# Substitutions in an antibody Fv against a ferritin-like diiron domain-containing protein

Target sequence: MDLNDSNTLQNLKDAFAGESQANRRYLYFAAKADVEGENDVAAVFRSTAEGETGHAHGHLEYMEAIGDPATGLPIGRTSDNLKAAVAGETHEYTDMYPGMAATARDEGFDEIADWFETLAKAERSHANRFQKALDAME

Starting Fv: VH: QVQLVQSGAEVKKPGASVKVSCKAFGYTFTNYKIHWVRQAPGQGLEWVGWINPNSGYTNYAQKFQGRVTMTRDTSISTAYMELSRLRSDDTAVYYCARGDIVLNYFDIWGQGTMVTVSS VL: DIQMTQSPSSVSASVGDRVTIACRASESVLFFLNWYQQRPGKAPQLLIYAANYLHSGVPSRFSGSGSGTDFTLTINSLQPEDFATYYCQQSSNLKATFGGGTKLEIK

A model of the two together, with the target as the first chain:
């Protein structure tokens, strides 16, 4: 069975996403623990978050032969990775965040809608920076 | 197997409306956009618009704004395109196509639905 | 709206020839440019996405190049099954705009 046609590919995507989310959650928790004076607990959160980085990259390494889990584009070489990054950031600022902001505003969550609109602007800046780096390589 | 199956050919008079269906098989319907593309006899491809089946949001080509409505029913993995106030130059084959959510390339196409508008 | 111009509108070639087809955008579409092949009476089929990546199952004699406003599709060593109409399509602005098509005919 080709990995591209398998449930295992979906499991790799889900595991990578879950490990990446956990990493950022633990760093957030560590900051809260420090504010509360629970510095040993903060260190546990940070150490655990760092330890999961290798697992997340391991999942991504298996998926590299298939493509970027976020965009489906080829990855591995820096120029390919830059194209994948530009594609992902461009989708976020043109489609994803504007759509999420429209939904939030329709539902009456104006502050959250404003937050999504602000993030769309930031993602445009990221896309431009990655595109500039890609152009410099060509 | 991944495929899109469209409803059958339609013959309409000017001023009428037509609704074409597009049923998805073999993939998670809500993970991709559905685009509609038409082709008049002997002519090139013309994009009509897309729907995101997950959100229900749509985007239409300016030419069709106000005459086209795209909808979906996620419970039966089916997208619909309705074109109103038909005129003879709407005669075309109407394709649905699965669009990549990030890059919007069309990797799976329906078989096409011929819509003929004549008096 | 972004306008896509293909040239030539038709080309005659022989089996074994190398053919290039051009696509020009009215403003930069970066690398968000896709190529399709359409045989008579059939739905289009994806050949190239994101300017230069081959879709699964597409023969290596097909290649895409370009960025910004100017793109080319190249077919090396034409085969009998390659006689079809070719379309470019941009996707940089959430709308899909097709070129006018290039009909590749047997000489």
């Amino acid at each position: 069975m080709d990995l591209n046609d398998s449930n295992t590919l979906q499991n790799l995507k889900d595991a990578f996403a879950g490990e990446s989310q956990a990493n950022r959650r633990y760093l957030y928790f560590a900051a809260k623990a420090d504010v509360e004076g629970e510095n040993d607990v903060a260190a546990v959160f940070r150490s655990t978050a760092e330890g999961e980085t290798g697992h997340a990259h391991g999942h991504l390494e298996y998926m590299e032969a298939i493509g970027d889990p976020a965009t489906g584009l080829p990855i591995g070489r820096t120029s390919d990775n830059l194209k994948a990054a530009v594609a992902g950031e461009t989708h976020e600022y043109t489609d994803m965040y504007p759509g999420m902001a429209a939904t939030a505003r329709d539902e009456g969550f104006d502050e959250i809608a404003d937050w999504f609109e602000t993030l769309a602007k930031a993602e445009r800046s990221h896309a431009n920076r990655f595109q500039k780096a890609l152009d410099a390589m060509e | 197997q991944v495929q899109l199956v469209q409803s059958g050919a339609e013959v309409k008079k000017p001023g009428a409306s037509v609704k074409v269906s597009c049923k998805a098989f073999g993939y998670t319907f809500t993970n991709y956009k559905i685009h509609w593309v038409r082709q008049a006899p002997g002519q090139g491809l013309e994009w009509v618009g897309w729907i995101n089946p997950n959100s229900g949001y749509t985007n239409y080509a300016q030419k069709f704004q106000g005459r086209v409505t795209m909808t979906r029913d996620t419970s039966i993995s089916t997208a619909y395109m309705e074109l109103s106030r038909l005129r003879s130059d709407d005669t075309a084959v109407y394709y649905c196509a699965r669009g990549d959510i990030v890059l919007n390339y069309f990797d799976i196409w329906g078989q096409g639905t011929m819509v003929t508008v004549s008096s | 709206d972004i306008q896509m111009t293909q040239s030539p509108s038709s080309v005659s070639a022989s089996v074994g020839d190398r053919v290039t087809i051009a696509c020009r955008a009215s403003e930069s579409v970066l690398f968000f440019l896709n190529w399709y092949q359409q045989r008579p009476g059939k739905a289009p089929q994806l050949l190239i996405y994101a300017a230069n990546y081959l879709h699964s199952g597409v023969p290596s004699r097909f290649s895409g190049s370009g960025s910004g406003t100017d793109f080319t599709l190249t077919i090396n060593s034409l085969q009998p099954e390659d006689f079809a109409t070719y379309y470019c399509q941009q996707s940089s602005n959430l709308k899909a705009t097709f070129g006018g098509g290039t009909k590749l005919e047997i000489k």

The site on this ferritin-like protein combines a loop (Ala70 to Pro74), a helical face (Asp80 to Asp95) and nearby Gln131 and Leu134. Antibody residues are marked HC (heavy chain) or LC (light chain) and numbered sequentially along each chain; unmarked residues belong to the target. Every structure and outcome here is a prediction, with no binding experiment behind it.

Each variant is compared with the template, the best design so far.

## Tryptophan in place of LC Asn52

What does a bulky ring do in CDR-L2?

Result: The substitution is predicted to be neutral, and the template stays. A hydrogen bond to Lys83 gives way to packing against it. Elsewhere, the backbone bond from LC Ala50 to Lys83 and some packing on Leu73 and Leu134 disappear, while HC Tyr57 gains packing on Thr103. Gains and losses may cancel.

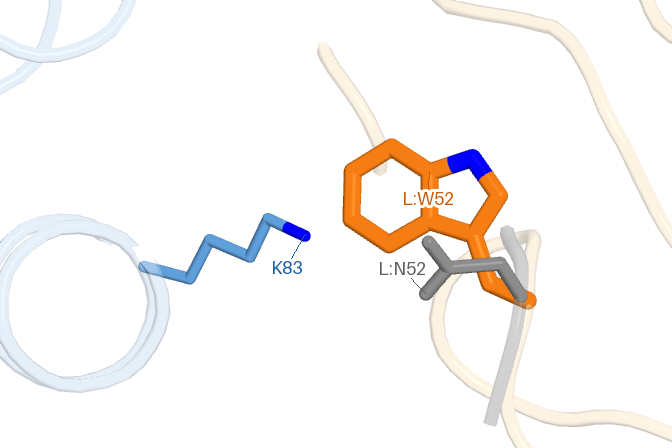
Tryptophan (orange) in place of LC Asn52 (gray), with target Lys83 (blue). Only one of the repeated predictions is pictured each time, with dashes for its possible hydrogen bonds; only those that persist from model to model count as bonds in the text.

## Glutamine in place of both LC Phe31 and LC Tyr49

How do amides compare with aromatic rings here?

Result: The variant ranks far lower. In the template, LC Phe31 rests on Lys83, Val86, Ala87 and Leu134, and the framework residue LC Tyr49 meets Leu73. Glutamine probably covers these largely nonpolar surfaces poorly, but the variant cannot be placed reliably, and neither substitution can be singled out.

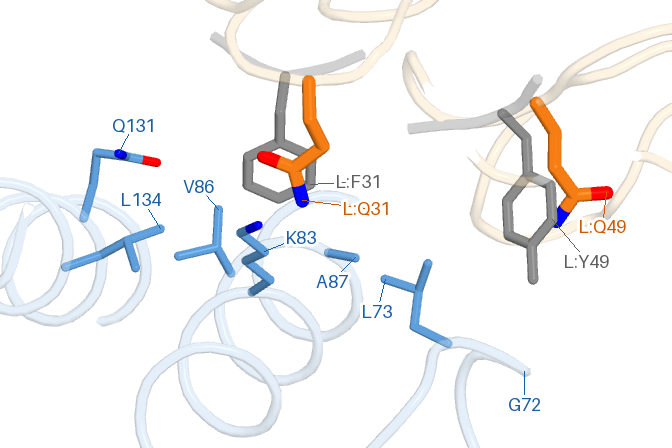
Glutamine in place of LC Phe31 and LC Tyr49, with Leu73, Lys83, Val86 and Leu134.

## Glutamine in place of HC Leu103, tyrosine in place of LC Phe31, lysine in place of LC Ala50

What follows from adding polarity to three loops?

Result: Predicted affinity is much lower, and no dependable binding geometry emerges. Glutamine replaces a hydrophobic partner of Leu73, and tyrosine brings a hydroxyl toward the Val86 patch. LC Ala50 bonds to Lys83 through its backbone, so lysine there could introduce charge repulsion. Any of these may contribute.

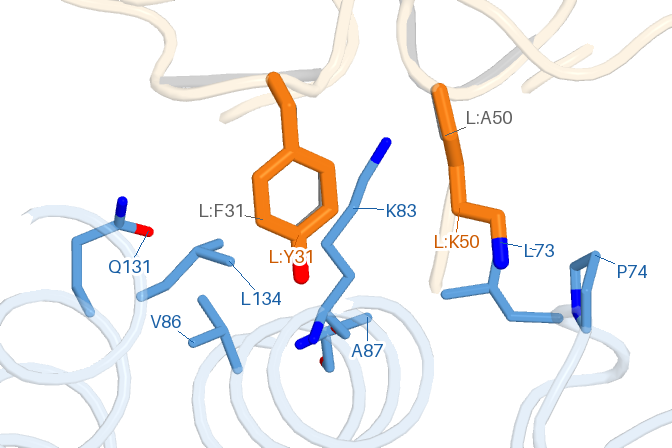
Tyrosine in place of LC Phe31 and lysine in place of LC Ala50, overlaid on the template's pose near Leu73, Lys83 and Val86.

## Aspartate in place of HC Val102, histidine in place of LC Tyr53

How does an acid in CDR-H3 fare alongside a smaller ring in CDR-L2?

Result: The pair comes out far behind in the prediction, with its position on the target uncertain. HC Val102 lies against Thr71, Ala87 and His91, where burying a charge is probably costly. Histidine may also fail to reproduce the hydrogen bond from LC Tyr53 to Asp80, or its packing on Leu73, Pro74 and Lys83.

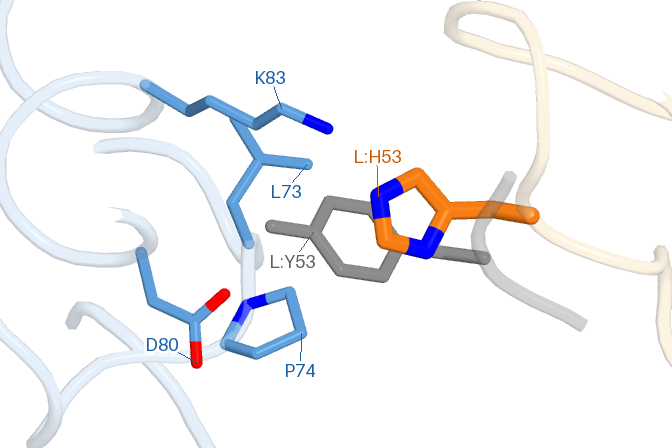
Histidine in place of LC Tyr53, with Leu73, Pro74, Asp80 and Lys83.

## Asparagine in place of HC Tyr57, isoleucine in place of HC Val102

What if CDR-H2 loses bulk while CDR-H3 gains some?

Result: The variant ranks higher and becomes the template. HC Asn57 only grazes Gly99, giving up the tyrosine's packing there and its hydrogen bonds to Thr103. HC Ile102 keeps valine's partners, Thr71, Ala87 and His91. Its extra carbon may fill the space better, though the two effects are not separated.

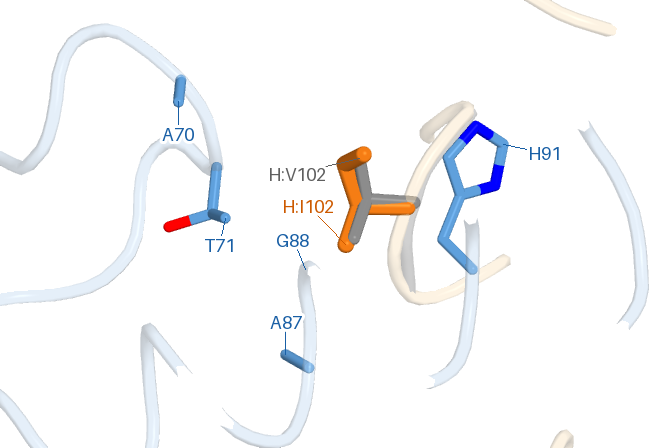
Isoleucine in place of HC Val102, with Thr71, Ala87 and His91.

## Serine in place of HC Asn57, tyrosine in place of HC Ile102, glutamine in place of LC Leu30

How does a ring in CDR-H3 combine with two polar substitutions?

Result: Predicted affinity is higher, and all three carry forward. HC Tyr102 retains isoleucine's contacts, adds Ala70 and Gly88, and hydrogen-bonds to the Ala70 backbone. LC Gln30 adds a hydrogen bond to the existing packing on Gln131, while HC Ser57 has no lasting contact.

Meanwhile, HC Ile101 trades its backbone bond to His91 for packing, LC Phe32 leaves Ala87, and LC Tyr49 leaves Leu73. The new interactions plausibly outweigh these losses, but the credit belongs to the set.

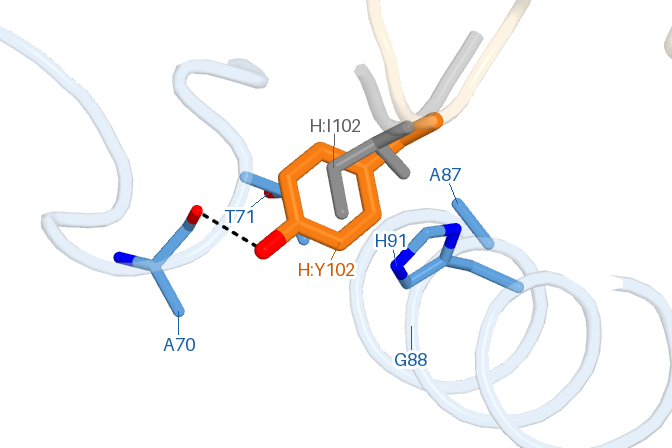
Tyrosine in place of HC Ile102, with Ala70, Thr71, Ala87, Gly88 and His91.

## Asparagine in place of HC Trp50, glutamine in place of LC Leu94

What do amides do in CDR-H2 and CDR-L3?

Result: The variant ranks about level, so the template is unchanged. Neither residue at HC 50 touches the target consistently. LC Gln94 packs against Thr94 as leucine does and adds a hydrogen bond to its backbone, which may merely replace a bond to water.

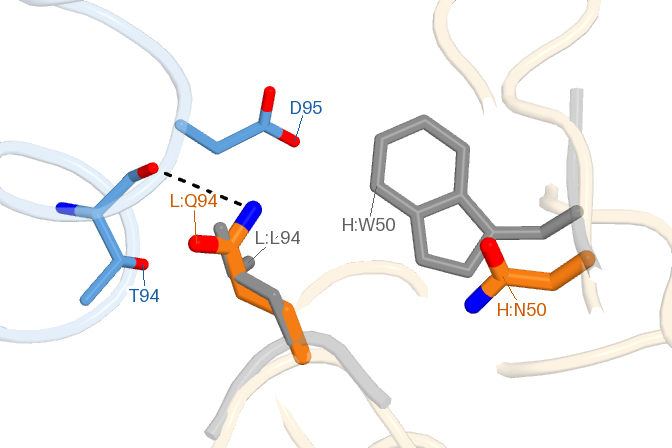
Glutamine in place of LC Leu94 and asparagine in place of HC Trp50, with Thr94 and Asp95.

## Tyrosine in place of HC Leu103

What is the effect of a neighboring tyrosine in CDR-H3?

Result: It is predicted to be deleterious. The ring keeps the Leu73 contact and also reaches Ala87, so contacts alone do not explain the drop. A broad, rigid side chain may fit awkwardly here.

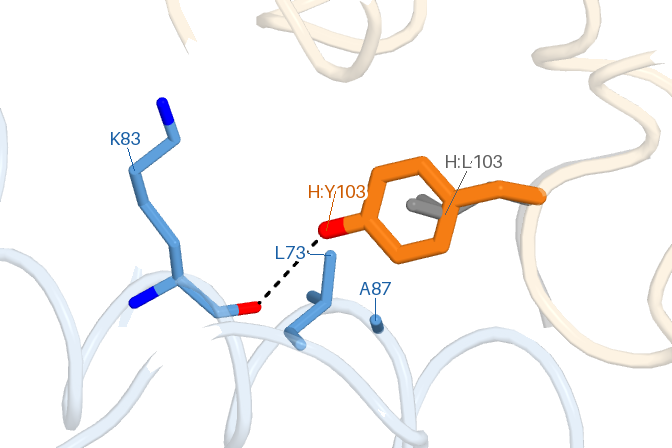
Tyrosine in place of HC Leu103, with Leu73, Lys83 and Ala87.

## Leucine in place of HC Tyr102, threonine in place of LC Phe32, lysine in place of LC Tyr49

What happens when three aromatic residues change together?

Result: The variant ranks far lower and has no trustworthy modelled complex. Leucine cannot make tyrosine's hydrogen bond to Ala70, and threonine probably covers less of Val86 and Thr90 than phenylalanine. Lysine adds charge where LC Tyr49 just brushes Pro74. Their separate costs are unknown.

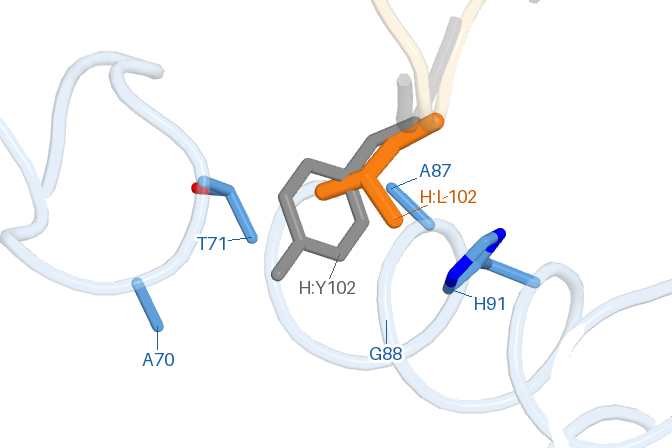
Leucine in place of HC Tyr102, with Ala70, Thr71 and His91.

## Tyrosine in place of LC Phe31

What difference does one hydroxyl make in CDR-L1?

Result: Predicted affinity is lower. The ring still sits on Lys83, Val86 and Leu134 and gains hydrogen bonds to the backbone of Lys83 and Ala87, while LC Tyr53 picks up Leu73. These gains do not account for the outcome; stripping water from the hydroxyl may cost more than its bonds return.

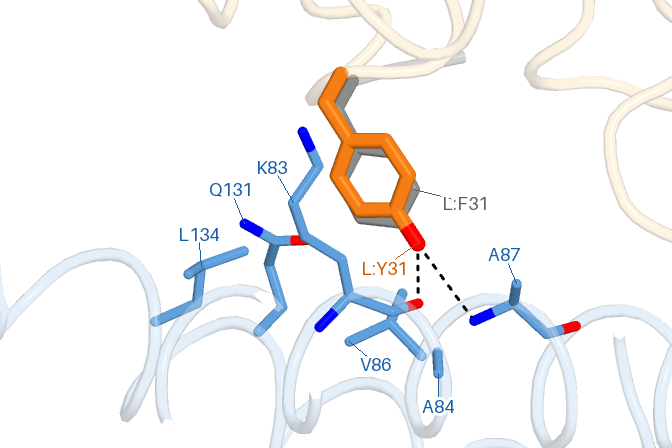
Tyrosine in place of LC Phe31, with Lys83, Val86, Ala87 and Leu134.

## Tryptophan in place of HC Tyr102, methionine in place of LC Gln30

How do a larger ring and a nonpolar chain fare together?

Result: They come out behind in the prediction. Tryptophan keeps the bond to Ala70 but loses Ala87, and methionine touches Gln131 without a hydrogen bond. HC Ile101 also loses His91, although LC Leu94 gains Asp95. Either substitution could be responsible.

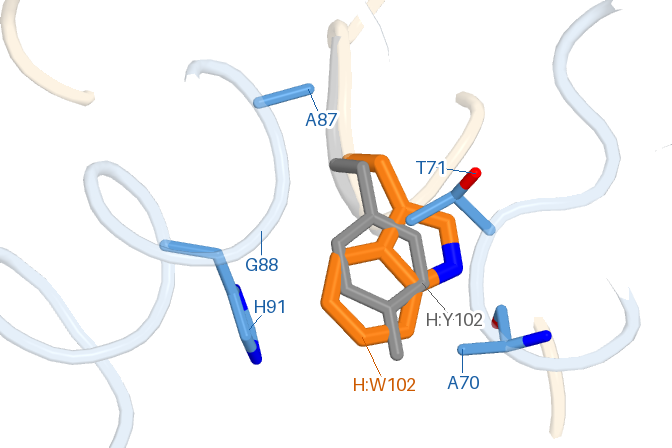
Tryptophan in place of HC Tyr102, with Ala70, Ala87 and His91.

## Methionine in place of LC Tyr49

Does the ring at this framework position matter?

Result: The change is predicted to be neutral and is not kept. A glancing contact with Pro74 vanishes, and LC Tyr53 gains packing on Leu73. The replaced ring seems to contribute little in this template.

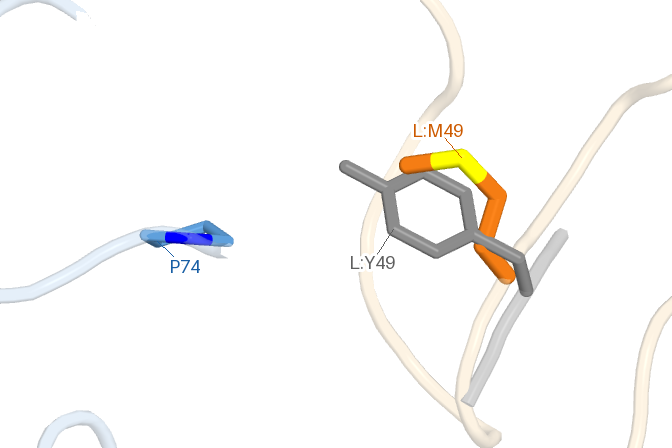
Methionine in place of LC Tyr49, with Pro74.

## Methionine in place of HC Leu103

How does an unbranched chain compare with a branched one?

Result: Methionine is predicted to be beneficial and enters the template. It contacts Leu73 as leucine does, and now LC Tyr49 and LC Tyr53 do too. Its flexibility may let these neighbors settle around Leu73 better than leucine or tyrosine allows.

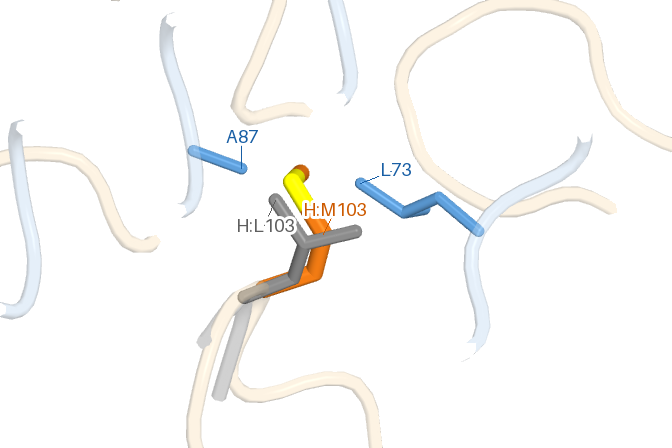
Methionine in place of HC Leu103, with Leu73 and Ala87.

## Lysine in place of HC Tyr102, tyrosine in place of LC Phe31, valine in place of LC Tyr53

Where does this combination rank?

Result: It falls far behind in the prediction, without a reliable placement on the target. Lysine puts charge where a ring spans Ala70 and His91, and valine cannot hydrogen-bond to Asp80. Tyrosine at LC 31, already unfavorable alone, probably adds to the cost.

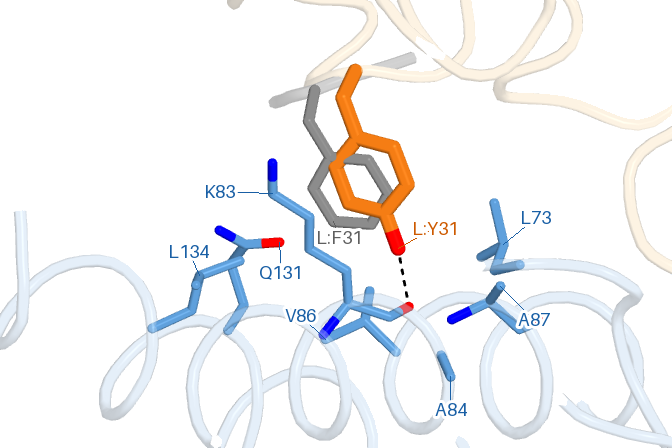
Tyrosine in place of LC Phe31, with Leu73, Lys83, Val86 and Leu134.

## Valine in place of LC Tyr53

What does this CDR-L2 substitution do by itself?

Result: The variant ranks lower. Valine retains only Pro74, losing the packing on Leu73, Asp80 and Lys83 and the hydrogen bond to Asp80. The backbone bond from LC Ala50 to Lys83 goes too. Tyrosine's reach appears to tie the target's loop and helix into one contact surface.

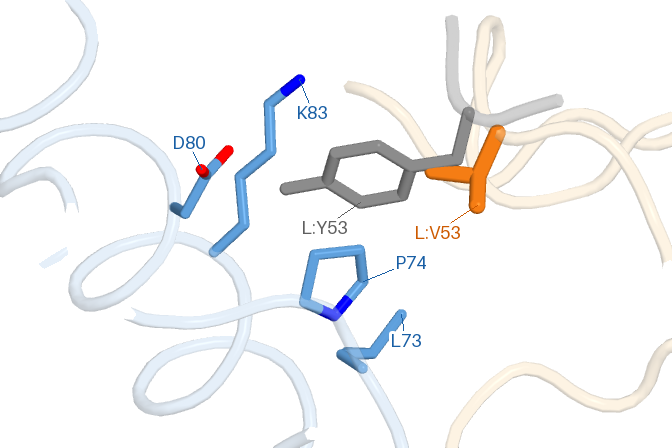
Valine in place of LC Tyr53, with Leu73, Pro74, Asp80 and Lys83.

## Proline in place of HC Tyr102

How does CDR-H3 respond to a constrained backbone?

Result: Predicted affinity is far lower, and the bound arrangement is unresolved. Proline lacks the hydroxyl for bonding to Ala70 and the broad ring that covers Thr71, Ala87, Gly88 and His91. It may also distort the antibody loop.

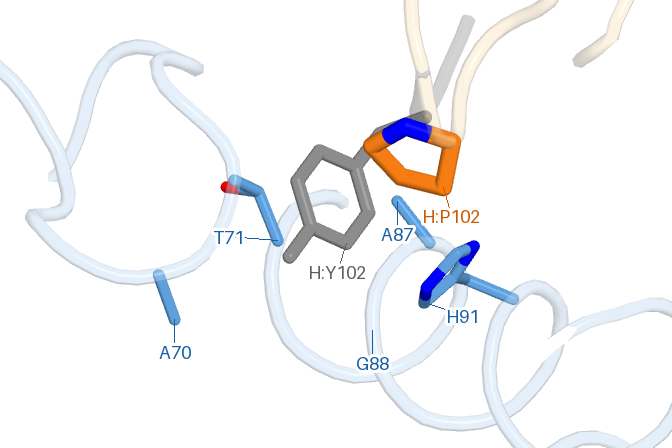
Proline in place of HC Tyr102, with Ala70, Thr71, Ala87, Gly88 and His91.

## The final design and what the target wants

The best design has serine in place of HC Tyr57, tyrosine in place of HC Val102, methionine in place of HC Leu103 and glutamine in place of LC Leu30. It ranks far higher than the start, and its interface is predicted with moderate confidence.

Final Fv: VH: QVQLVQSGAEVKKPGASVKVSCKAFGYTFTNYKIHWVRQAPGQGLEWVGWINPNSGSTNYAQKFQGRVTMTRDTSISTAYMELSRLRSDDTAVYYCARGDIYMNYFDIWGQGTMVTVSS VL: DIQMTQSPSSVSASVGDRVTIACRASESVQFFLNWYQQRPGKAPQLLIYAANYLHSGVPSRFSGSGSGTDFTLTINSLQPEDFATYYCQQSSNLKATFGGGTKLEIK

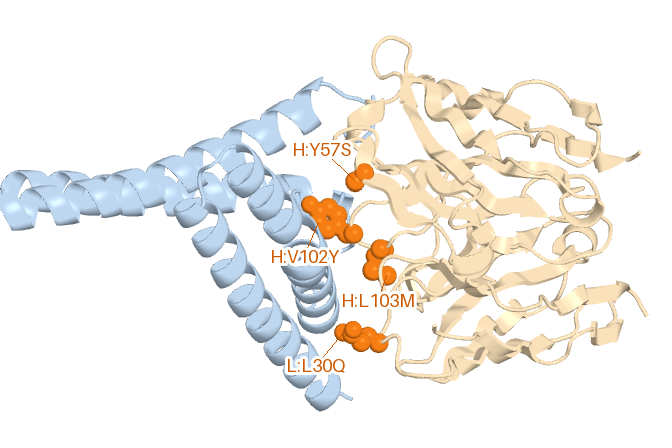
The final complex, with the target pale blue, the binder pale orange and side chains that differ from the start as orange spheres.

The predictions favor well-fitted aromatic residues: tyrosine at HC 102 between Ala70 and His91, phenylalanine at LC 31 over Val86 and Leu134, and tyrosine at LC 53 reaching Asp80. Against Leu73, they prefer flexible, nonpolar methionine at HC 103. Glutamine at LC 30 offers Gln131 a hydrogen bond, though its benefit is never isolated. The salt bridge from HC Lys33 to Asp95 is present but untested, and LC Phe32 covers Val86 and Thr90.

The predictions disfavor proline at HC 102, tyrosine at HC 103 or LC 31, valine at LC 53, and combinations that swap central packing residues for charged or smaller polar ones. An added hydrogen bond or contact does not by itself raise predicted affinity.